Biochemist: The target is UPF0235 protein ENW27_10730 from Planctomycetota: MNPPADHSEGCVLELKVHAGARRNEVRWESDERVKVWVTQAPEKGKANQAVLEILAKSLGVRPSQLEIVSGQTSPHKRILVRGLNAREVAQRLKAGAHTDPKTG

The starting nanobody, numbered sequentially along its chain, is: QVQLQESGGGLVQPGGSLRLSCAASGSISSINGMGWYRQAPGKQREPVAISYNGRVTLYAEPVKGRFTISRDNAQNKVYLQMNSLKPEDTAVYYCWLEDGYLLRESWGQGTQVTVSS

Structure prediction before any mutation:
Amino acid sequence: MNPPADHSEGCVLELKVHAGARRNEVRWESDERVKVWVTQAPEKGKANQAVLEILAKSLGVRPSQLEIVSGQTSPHKRILVRGLNAREVAQRLKAGAHTDPKTG
Amino acid sequence: QVQLQESGGGLVQPGGSLRLSCAASGSISSINGMGWYRQAPGKQREPVAISYNGRVTLYAEPVKGRFTISRDNAQNKVYLQMNSLKPEDTAVYYCWLEDGYLLRESWGQGTQVTVSS
């Protein structure tokens, strides 16, 4: 699919979600794909809320700055990240794999 | 397969208006979003206005307040009302559609908009 796309409010990020995982994780993959693992089951928005929370922590933003704009019921999702441009999102996800502290 | 057909482009003087239309046809099971991109000579294609079914409408900063996107979901059409046109709006405008299953994108052939004195 496409790399993050800039908009006046921020950027739109495409990611792949793996629900029901052993642990929560966000990973920027070598092909500029973002993968997210959450422990919650893949049903009824539980995984979606967990995805928003872990992504917000990885990006250093509030969950309210994130909105799922497509893929509500799909493992393939597009998320609007308000307040960051595409370059900033990429930098934080790459650095988050090495430097951002976990909470919990 | 989804096919997109744009119309409504043309030549217009600065300050003028145009309305672009795009009709989607073919094997359409669901639509997550529709919208418009543009590509000016020598530049990369950029988003202009996008309407996602999650109630999100996004505009590029240079067109905010001047362009309005609207959709006719019953007919699978999207429109772009372009007011107060400027020479920098000159570009080929492409209709864009994202299906709801695998986030697959479809693109129109493009319609030329030229804003010149």
């Amino acid at each position: 699919m496409n790399p993050p796309a800039d908009h006046s409010e921020g950027c739109v990020l495409e990611l792949k979600v793996h629900a029901g995982a052993r642990r929560n994780e966000v990973r920027w993959e070598s092909d500029e794909r973002v993968k997210v693992w959450v422990t919650q089951a893949p049903e009824k928005g539980k995984a979606n809320q967990a995805v928003l929370e872990i992504l917000a922590k990885s990006l250093g933003v509030r969950p309210s700055q994130l909105e799922i704009v497509s893929g509500q019921t799909s493992p393939h999702k597009r998320i609007l990240v308000r307040g960051l441009n595409a370059r900033e999102v990429a930098q934080r996800l790459k650095a988050g794999a090495h430097t951002d502290p976990k909470t919990g | 397969q989804v096919q997109l057909q744009e119309s409504g482009g043309g030549l217009v003087q600065p300050g003028g208006s145009l309305r672009l239309s795009c009709a989607a046809s073919g094997s359409i099971s669901s639509i997550n979003g529709m919208g418009w991109y543009r590509q000016a000579p020598g530049k990369q294609r950029e988003p202009v206005a996008i309407s996602y079914n999650g109630r999100v409408t996004l505009y590029a900063e240079p067109v905010k307040g001047r362009f309005t996107i609207s959709r006719d979901n019953a007919q699978n059409k999207v429109y772009l009302q372009m007011n107060s046109l400027k020479p920098e709006d000159t570009a080929v405008y492409y209709c864009w559609l994202e299906d709801g299953y695998l986030l697959r994108e479809s693109w129109g052939q493009g319609t030329q908009v030229t804003v010149s004195s």

Structural biologist: Every structure and change in binding here comes from computation, not measurement.

Biochemist: What does Glu98→Leu/Leu103→Gln do in the binder's CDR3?

Structural biologist: Glu98 hydrogen-bonds to target Ser70 and forms a salt bridge with target Arg78, while Leu103 rests against target His76. The pair is predicted to impair binding, and no reliable pose emerges. Leucine cannot supply glutamate's polar bonds, but either substitution could be responsible.

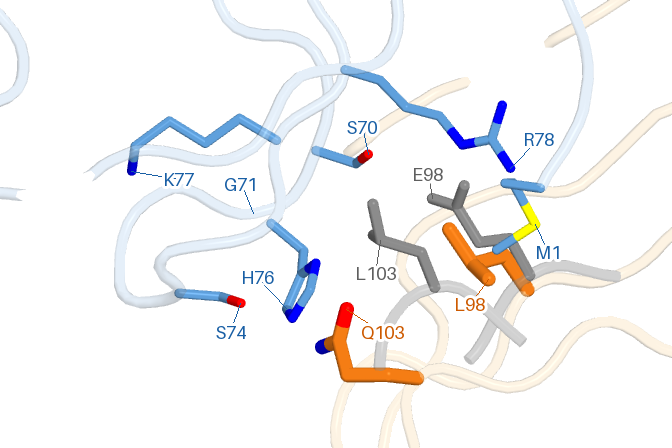
Glu98→Leu/Leu103→Gln overlaid near target Ser70, His76 and Arg78, with old side chains gray, new ones orange and target residues blue. Dashes in these pictures mark polar contacts in a single prediction; a bond that most other predictions lack is treated as absent in the text.

Biochemist: And Ile50→His/Arg104→Tyr?

Structural biologist: Neither Ile50 in CDR2 nor Arg104 in CDR3 touches the target consistently. Predicted affinity is lower, with the binder's placement uncertain. The contacts don't explain this, though these residues might support the binder's own structure.

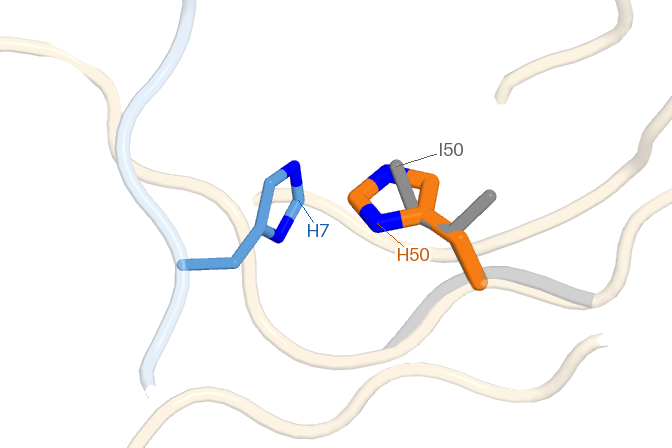
Ile50→His overlaid near target His7.

Biochemist: How about Leu58→Ile/Leu103→Asn?

Structural biologist: Leu58, in CDR2, lies against target His7 and Leu80, and Leu103 against target His76. This is a predicted loss, without a dependable pose. Isoleucine branches closer to the backbone and asparagine is polar, so either could disturb the packing.

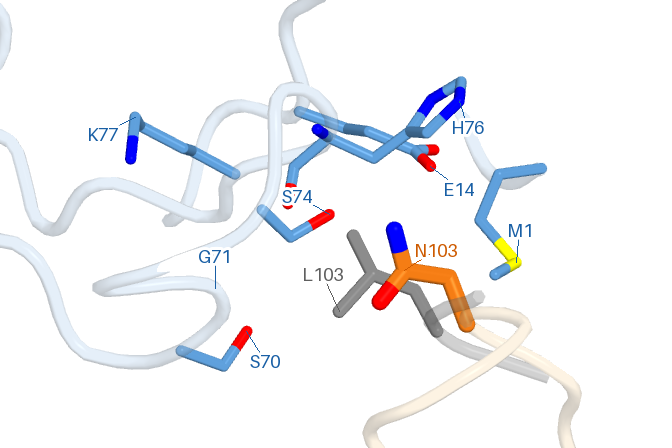
Leu103→Asn overlaid near target Glu14, His76 and Lys77.

Biochemist: What happens with Leu58→Met alone?

Structural biologist: Leu58 spans His7 in a target loop and Leu80 on a target strand. Methionine is expected to reduce affinity, and its contacts can't be assigned. It is hydrophobic too, but longer and more flexible, which suggests that shape matters here.

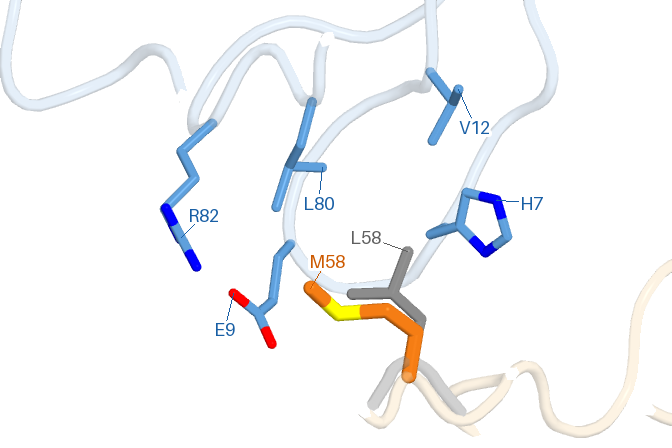
Leu58→Met overlaid near target His7, Val12 and Leu80.

Biochemist: What about two aromatics, Glu98→Phe/Leu103→Tyr?

Structural biologist: They replace the acid that engages target Ser70 and Arg78 and the leucine beside target His76. The round gives a predicted loss and no trustworthy pose. Rings can stack with arginine or histidine, but here the added bulk or the missing charge may outweigh that.

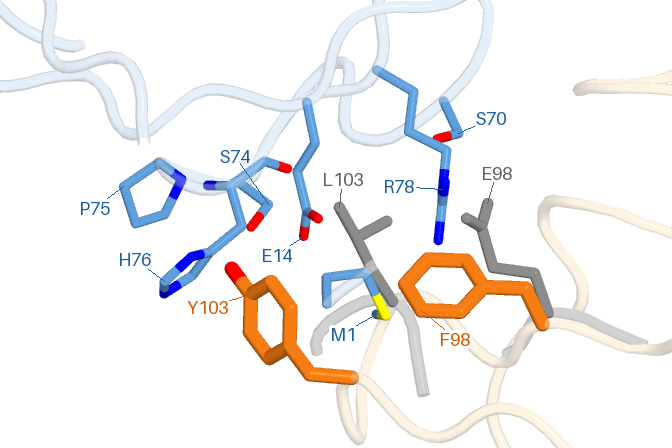
Glu98→Phe/Leu103→Tyr overlaid near target Ser70, His76 and Arg78.

Biochemist: How does Tyr101→His fare?

Structural biologist: Tyr101 sits in CDR3 without a stable target contact. Predicted affinity is essentially unchanged, so the starting design remains the parent. Histidine finds no steady partner either, although binder Leu103 now touches target Ser70. Position 101 probably contributes little directly.

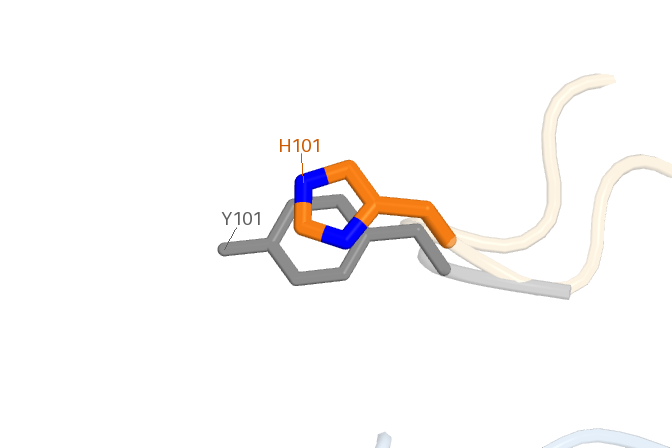
Tyr101→His, with the old binder overlaid on the new pose and no target residue near enough to draw.

Biochemist: And Tyr52→Lys, in CDR2?

Structural biologist: Tyr52 leans on Val69 in a target strand. The substitution is predicted to impair binding, leaving the pose unresolved. A broad ring can cover an exposed valine, whereas a flexible, charged lysine probably does that poorly. Its charge may also be unwelcome near target Arg78.

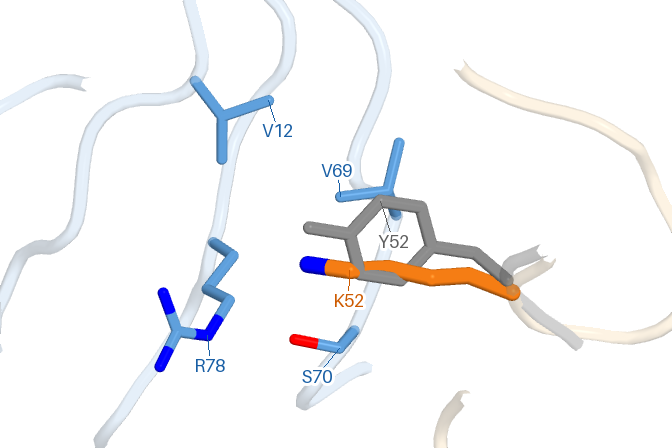
Tyr52→Lys overlaid near target Val69 and Arg78.

Biochemist: What does Glu98→Trp do by itself?

Structural biologist: Glu98 links target Ser70 and Arg78 through its carboxylate. With tryptophan, predicted affinity is lower and no convincing pose appears. This round isolates position 98 and agrees with the paired leucine and phenylalanine variants: the site seems to favor an acid over a hydrophobic group.

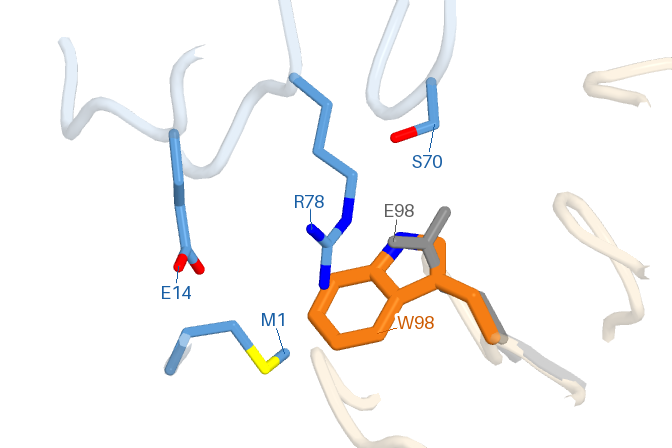
Glu98→Trp overlaid near target Ser70 and Arg78.

Biochemist: What about Asn32→Tyr in CDR1?

Structural biologist: Asn32 only grazes target Ser70 and Gly71. Tyrosine is expected to reduce affinity, and the arrangement becomes uncertain. A light contact need not mean spare room, and the ring may be too large to fit beside this stretch of target backbone.

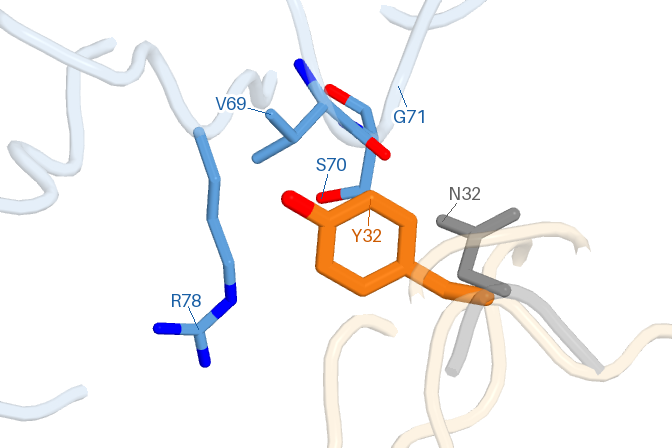
Asn32→Tyr overlaid near target Val69, Ser70 and Gly71.

Biochemist: How does Leu58→Gln compare with the parent?

Structural biologist: The parent's leucine nestles against target His7 and Leu80. Glutamine brings a predicted loss, with no reliable placement. Its amide could in principle hydrogen-bond to histidine, but it is probably a poor match for the nonpolar surface of Leu80.

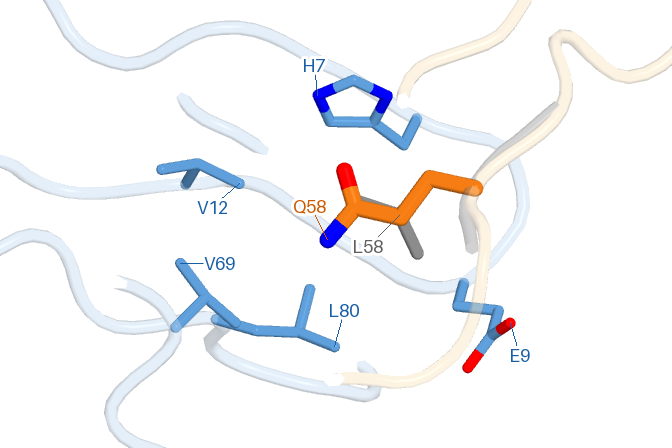
Leu58→Gln overlaid near target His7, Val12 and Leu80.

Biochemist: And Val56→Met/Leu103→Asp?

Structural biologist: Val56, in CDR2, joins Tyr52 against target Val69, and Leu103 meets target His76. Together the substitutions are predicted to impair binding, and the new contacts are unclear. Methionine might crowd Val69, or aspartate might sacrifice nonpolar packing and approach the like charge of target Glu14. This round can't separate the two.

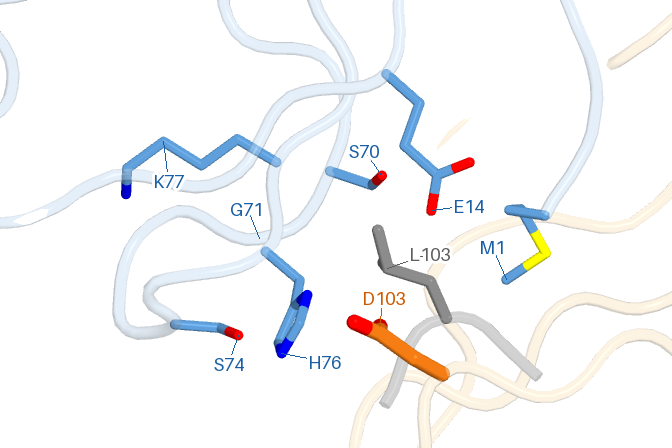
Leu103→Asp overlaid near target Glu14, His76 and Lys77.

Biochemist: What about a smaller side chain, Leu58→Val?

Structural biologist: Leu58 reaches both His7 and Leu80 on the target. Predicted affinity is lower with valine, and the pose is doubtful. Valine keeps the nonpolar character but is a carbon shorter, so it may fail to span those partners.

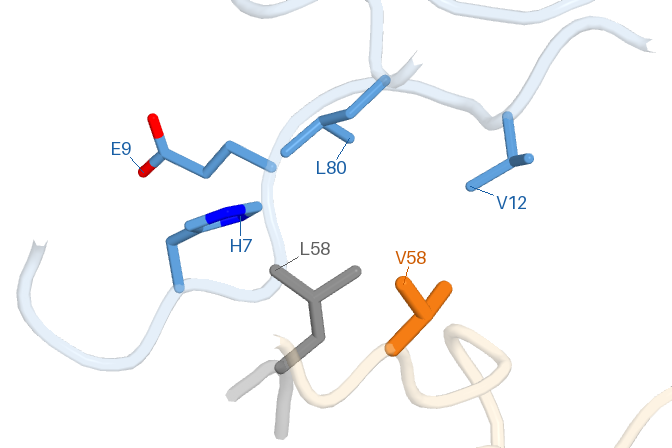
Leu58→Val near target His7, Val12 and Leu80.

Biochemist: What comes of Leu58→Met/Arg104→Lys?

Structural biologist: Leu58 contacts target His7 and Leu80, while Arg104 has no lasting target partner. The combination is expected to reduce affinity and yields no credible pose. Methionine alone already gives a predicted loss, so it may suffice here. Lysine keeps the positive charge and evidently offers no rescue.

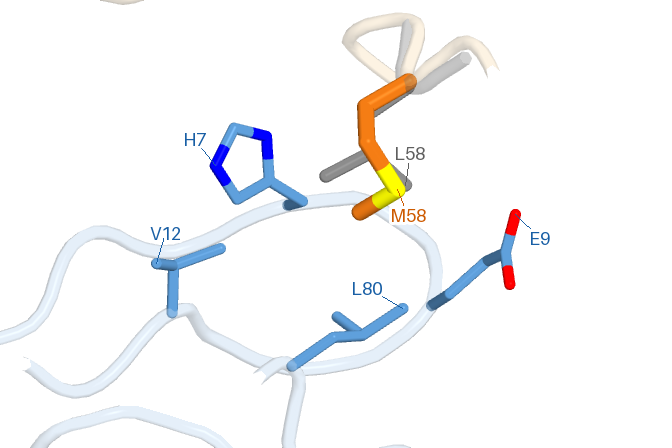
Leu58→Met overlaid near target His7, Glu9 and Leu80.

Biochemist: And Leu58→Phe?

Structural biologist: This puts a ring where leucine meets target His7 and Leu80. The result is a predicted loss, with the binder's position unsettled. Phenylalanine may be too wide and rigid. Since smaller, more flexible and polar replacements also fall short, the site appears to select leucine's particular shape.

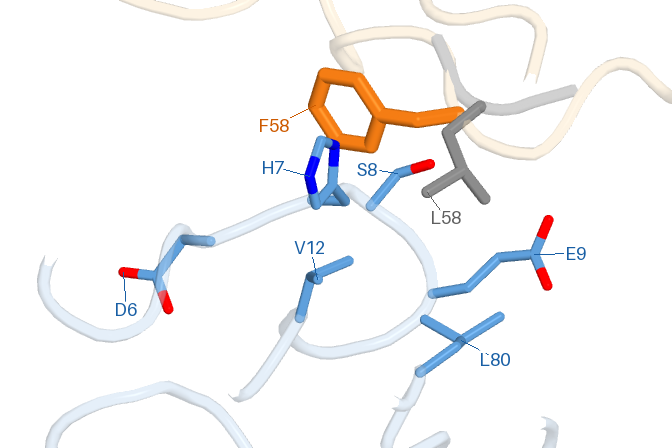
Leu58→Phe overlaid near target His7, Ser8 and Leu80.

Biochemist: What does Gly54→Ala/Leu102→Asp do?

Structural biologist: Neither Gly54 in CDR2 nor Leu102 in CDR3 holds a steady contact with the target. The pair gives a large predicted gain and becomes the parent. Ala54 now rests on target Val69, and Asp102 brushes Ser74 in a target loop. Alanine adds a methyl group and may stiffen CDR2, while aspartate replaces an apparently unused hydrophobic side chain with one suited to water and serine. Either or both could account for the gain.

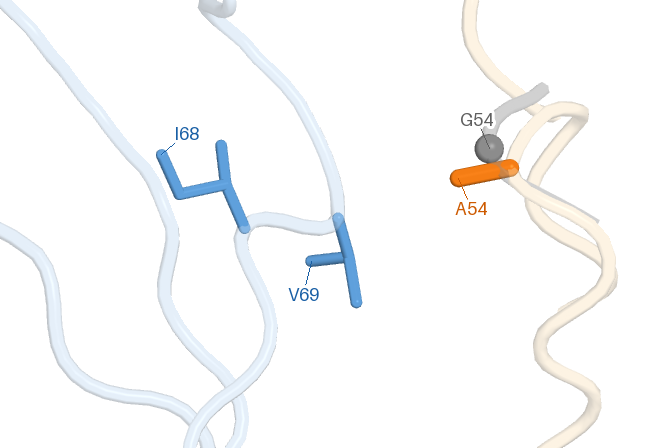
Gly54→Ala near target Ile68 and Val69.

Biochemist: With those carried forward, what about Glu98→Asp?

Structural biologist: Glu98 hydrogen-bonds to target Ser70, and both lies against and forms a salt bridge with target Arg78. The substitution is predicted to improve binding and is kept. Asp98 retains the hydrogen bond and salt bridge, though not the packing. Binder Asn32 gains hydrogen bonds to target Ser70 and the backbone of Val69, and binder Asp102 gains one to target Ser74. Meanwhile, binder Ala54 loses its contact with target Val69, and binder Lys64 its hydrogen bond to target Ser8. The shorter acid may let CDR1 and CDR3 settle closer while preserving the charge pairing.

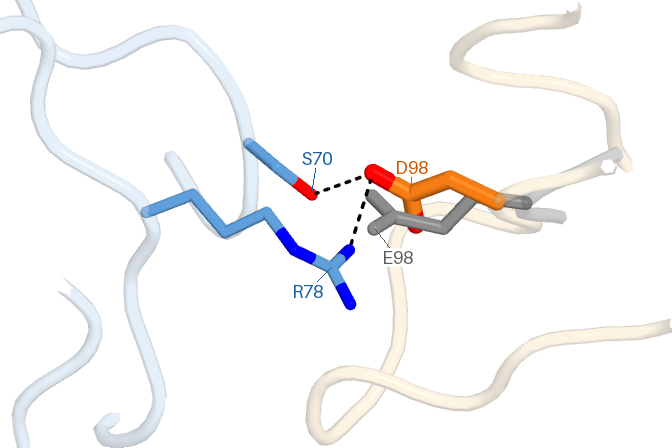
Glu98→Asp near target Ser70 and Arg78.

Biochemist: Which design comes out best overall?

Structural biologist: The one carrying Gly54→Ala/Glu98→Asp/Leu102→Asp. Its predicted affinity is much higher than the starting design's, although the modelled interface is only moderately certain. Its sequence is: QVQLQESGGGLVQPGGSLRLSCAASGSISSINGMGWYRQAPGKQREPVAISYNARVTLYAEPVKGRFTISRDNAQNKVYLQMNSLKPEDTAVYYCWLDDGYDLRESWGQGTQVTVSS

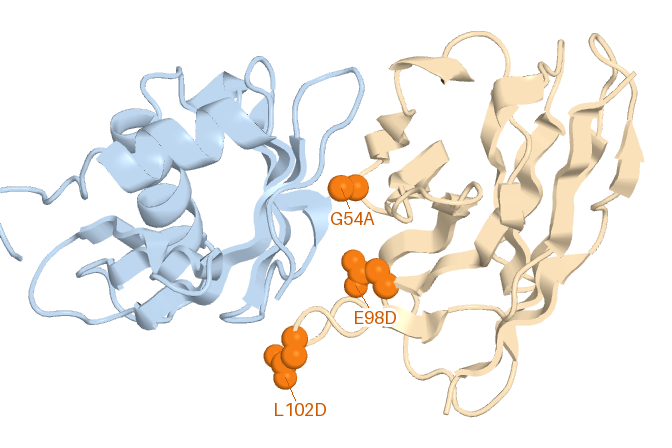
The final complex, with the target pale blue, the binder pale orange and the side chains that differ from the start as orange spheres.

Biochemist: So what does this target want from a binder?

Structural biologist: The predictions favor polar partners around target Ser70 and Arg78. That means an acid at binder position 98, with aspartate preferred to glutamate, and a compact hydrogen-bonding residue like Asn32. Binder Trp96 and Glu105 also engage Arg78, through packing and a salt bridge respectively. Glu105 hydrogen-bonds to target Asn2 too, though it lies near the like charge of target Glu14. Asp102, which bonds to target Ser74, and Ala54 are favored as a pair.

They also favor closely fitted nonpolar contacts: binder Tyr52 and Val56 on target Val69, and Leu58 on target His7 and Leu80. Binder Leu103 lies along target Glu14, His76, Lys77 and Arg78, and is worth keeping, although it is never changed alone. Binder Pro47, the Tyr59 backbone and Glu61 hold the target's His7 and Ser8 loop, but no round tests them.

The predictions argue against hydrophobic replacements at binder position 98, lysine at 52, a bulky ring at 32, and swapping leucine at 58 even for a chemically similar residue.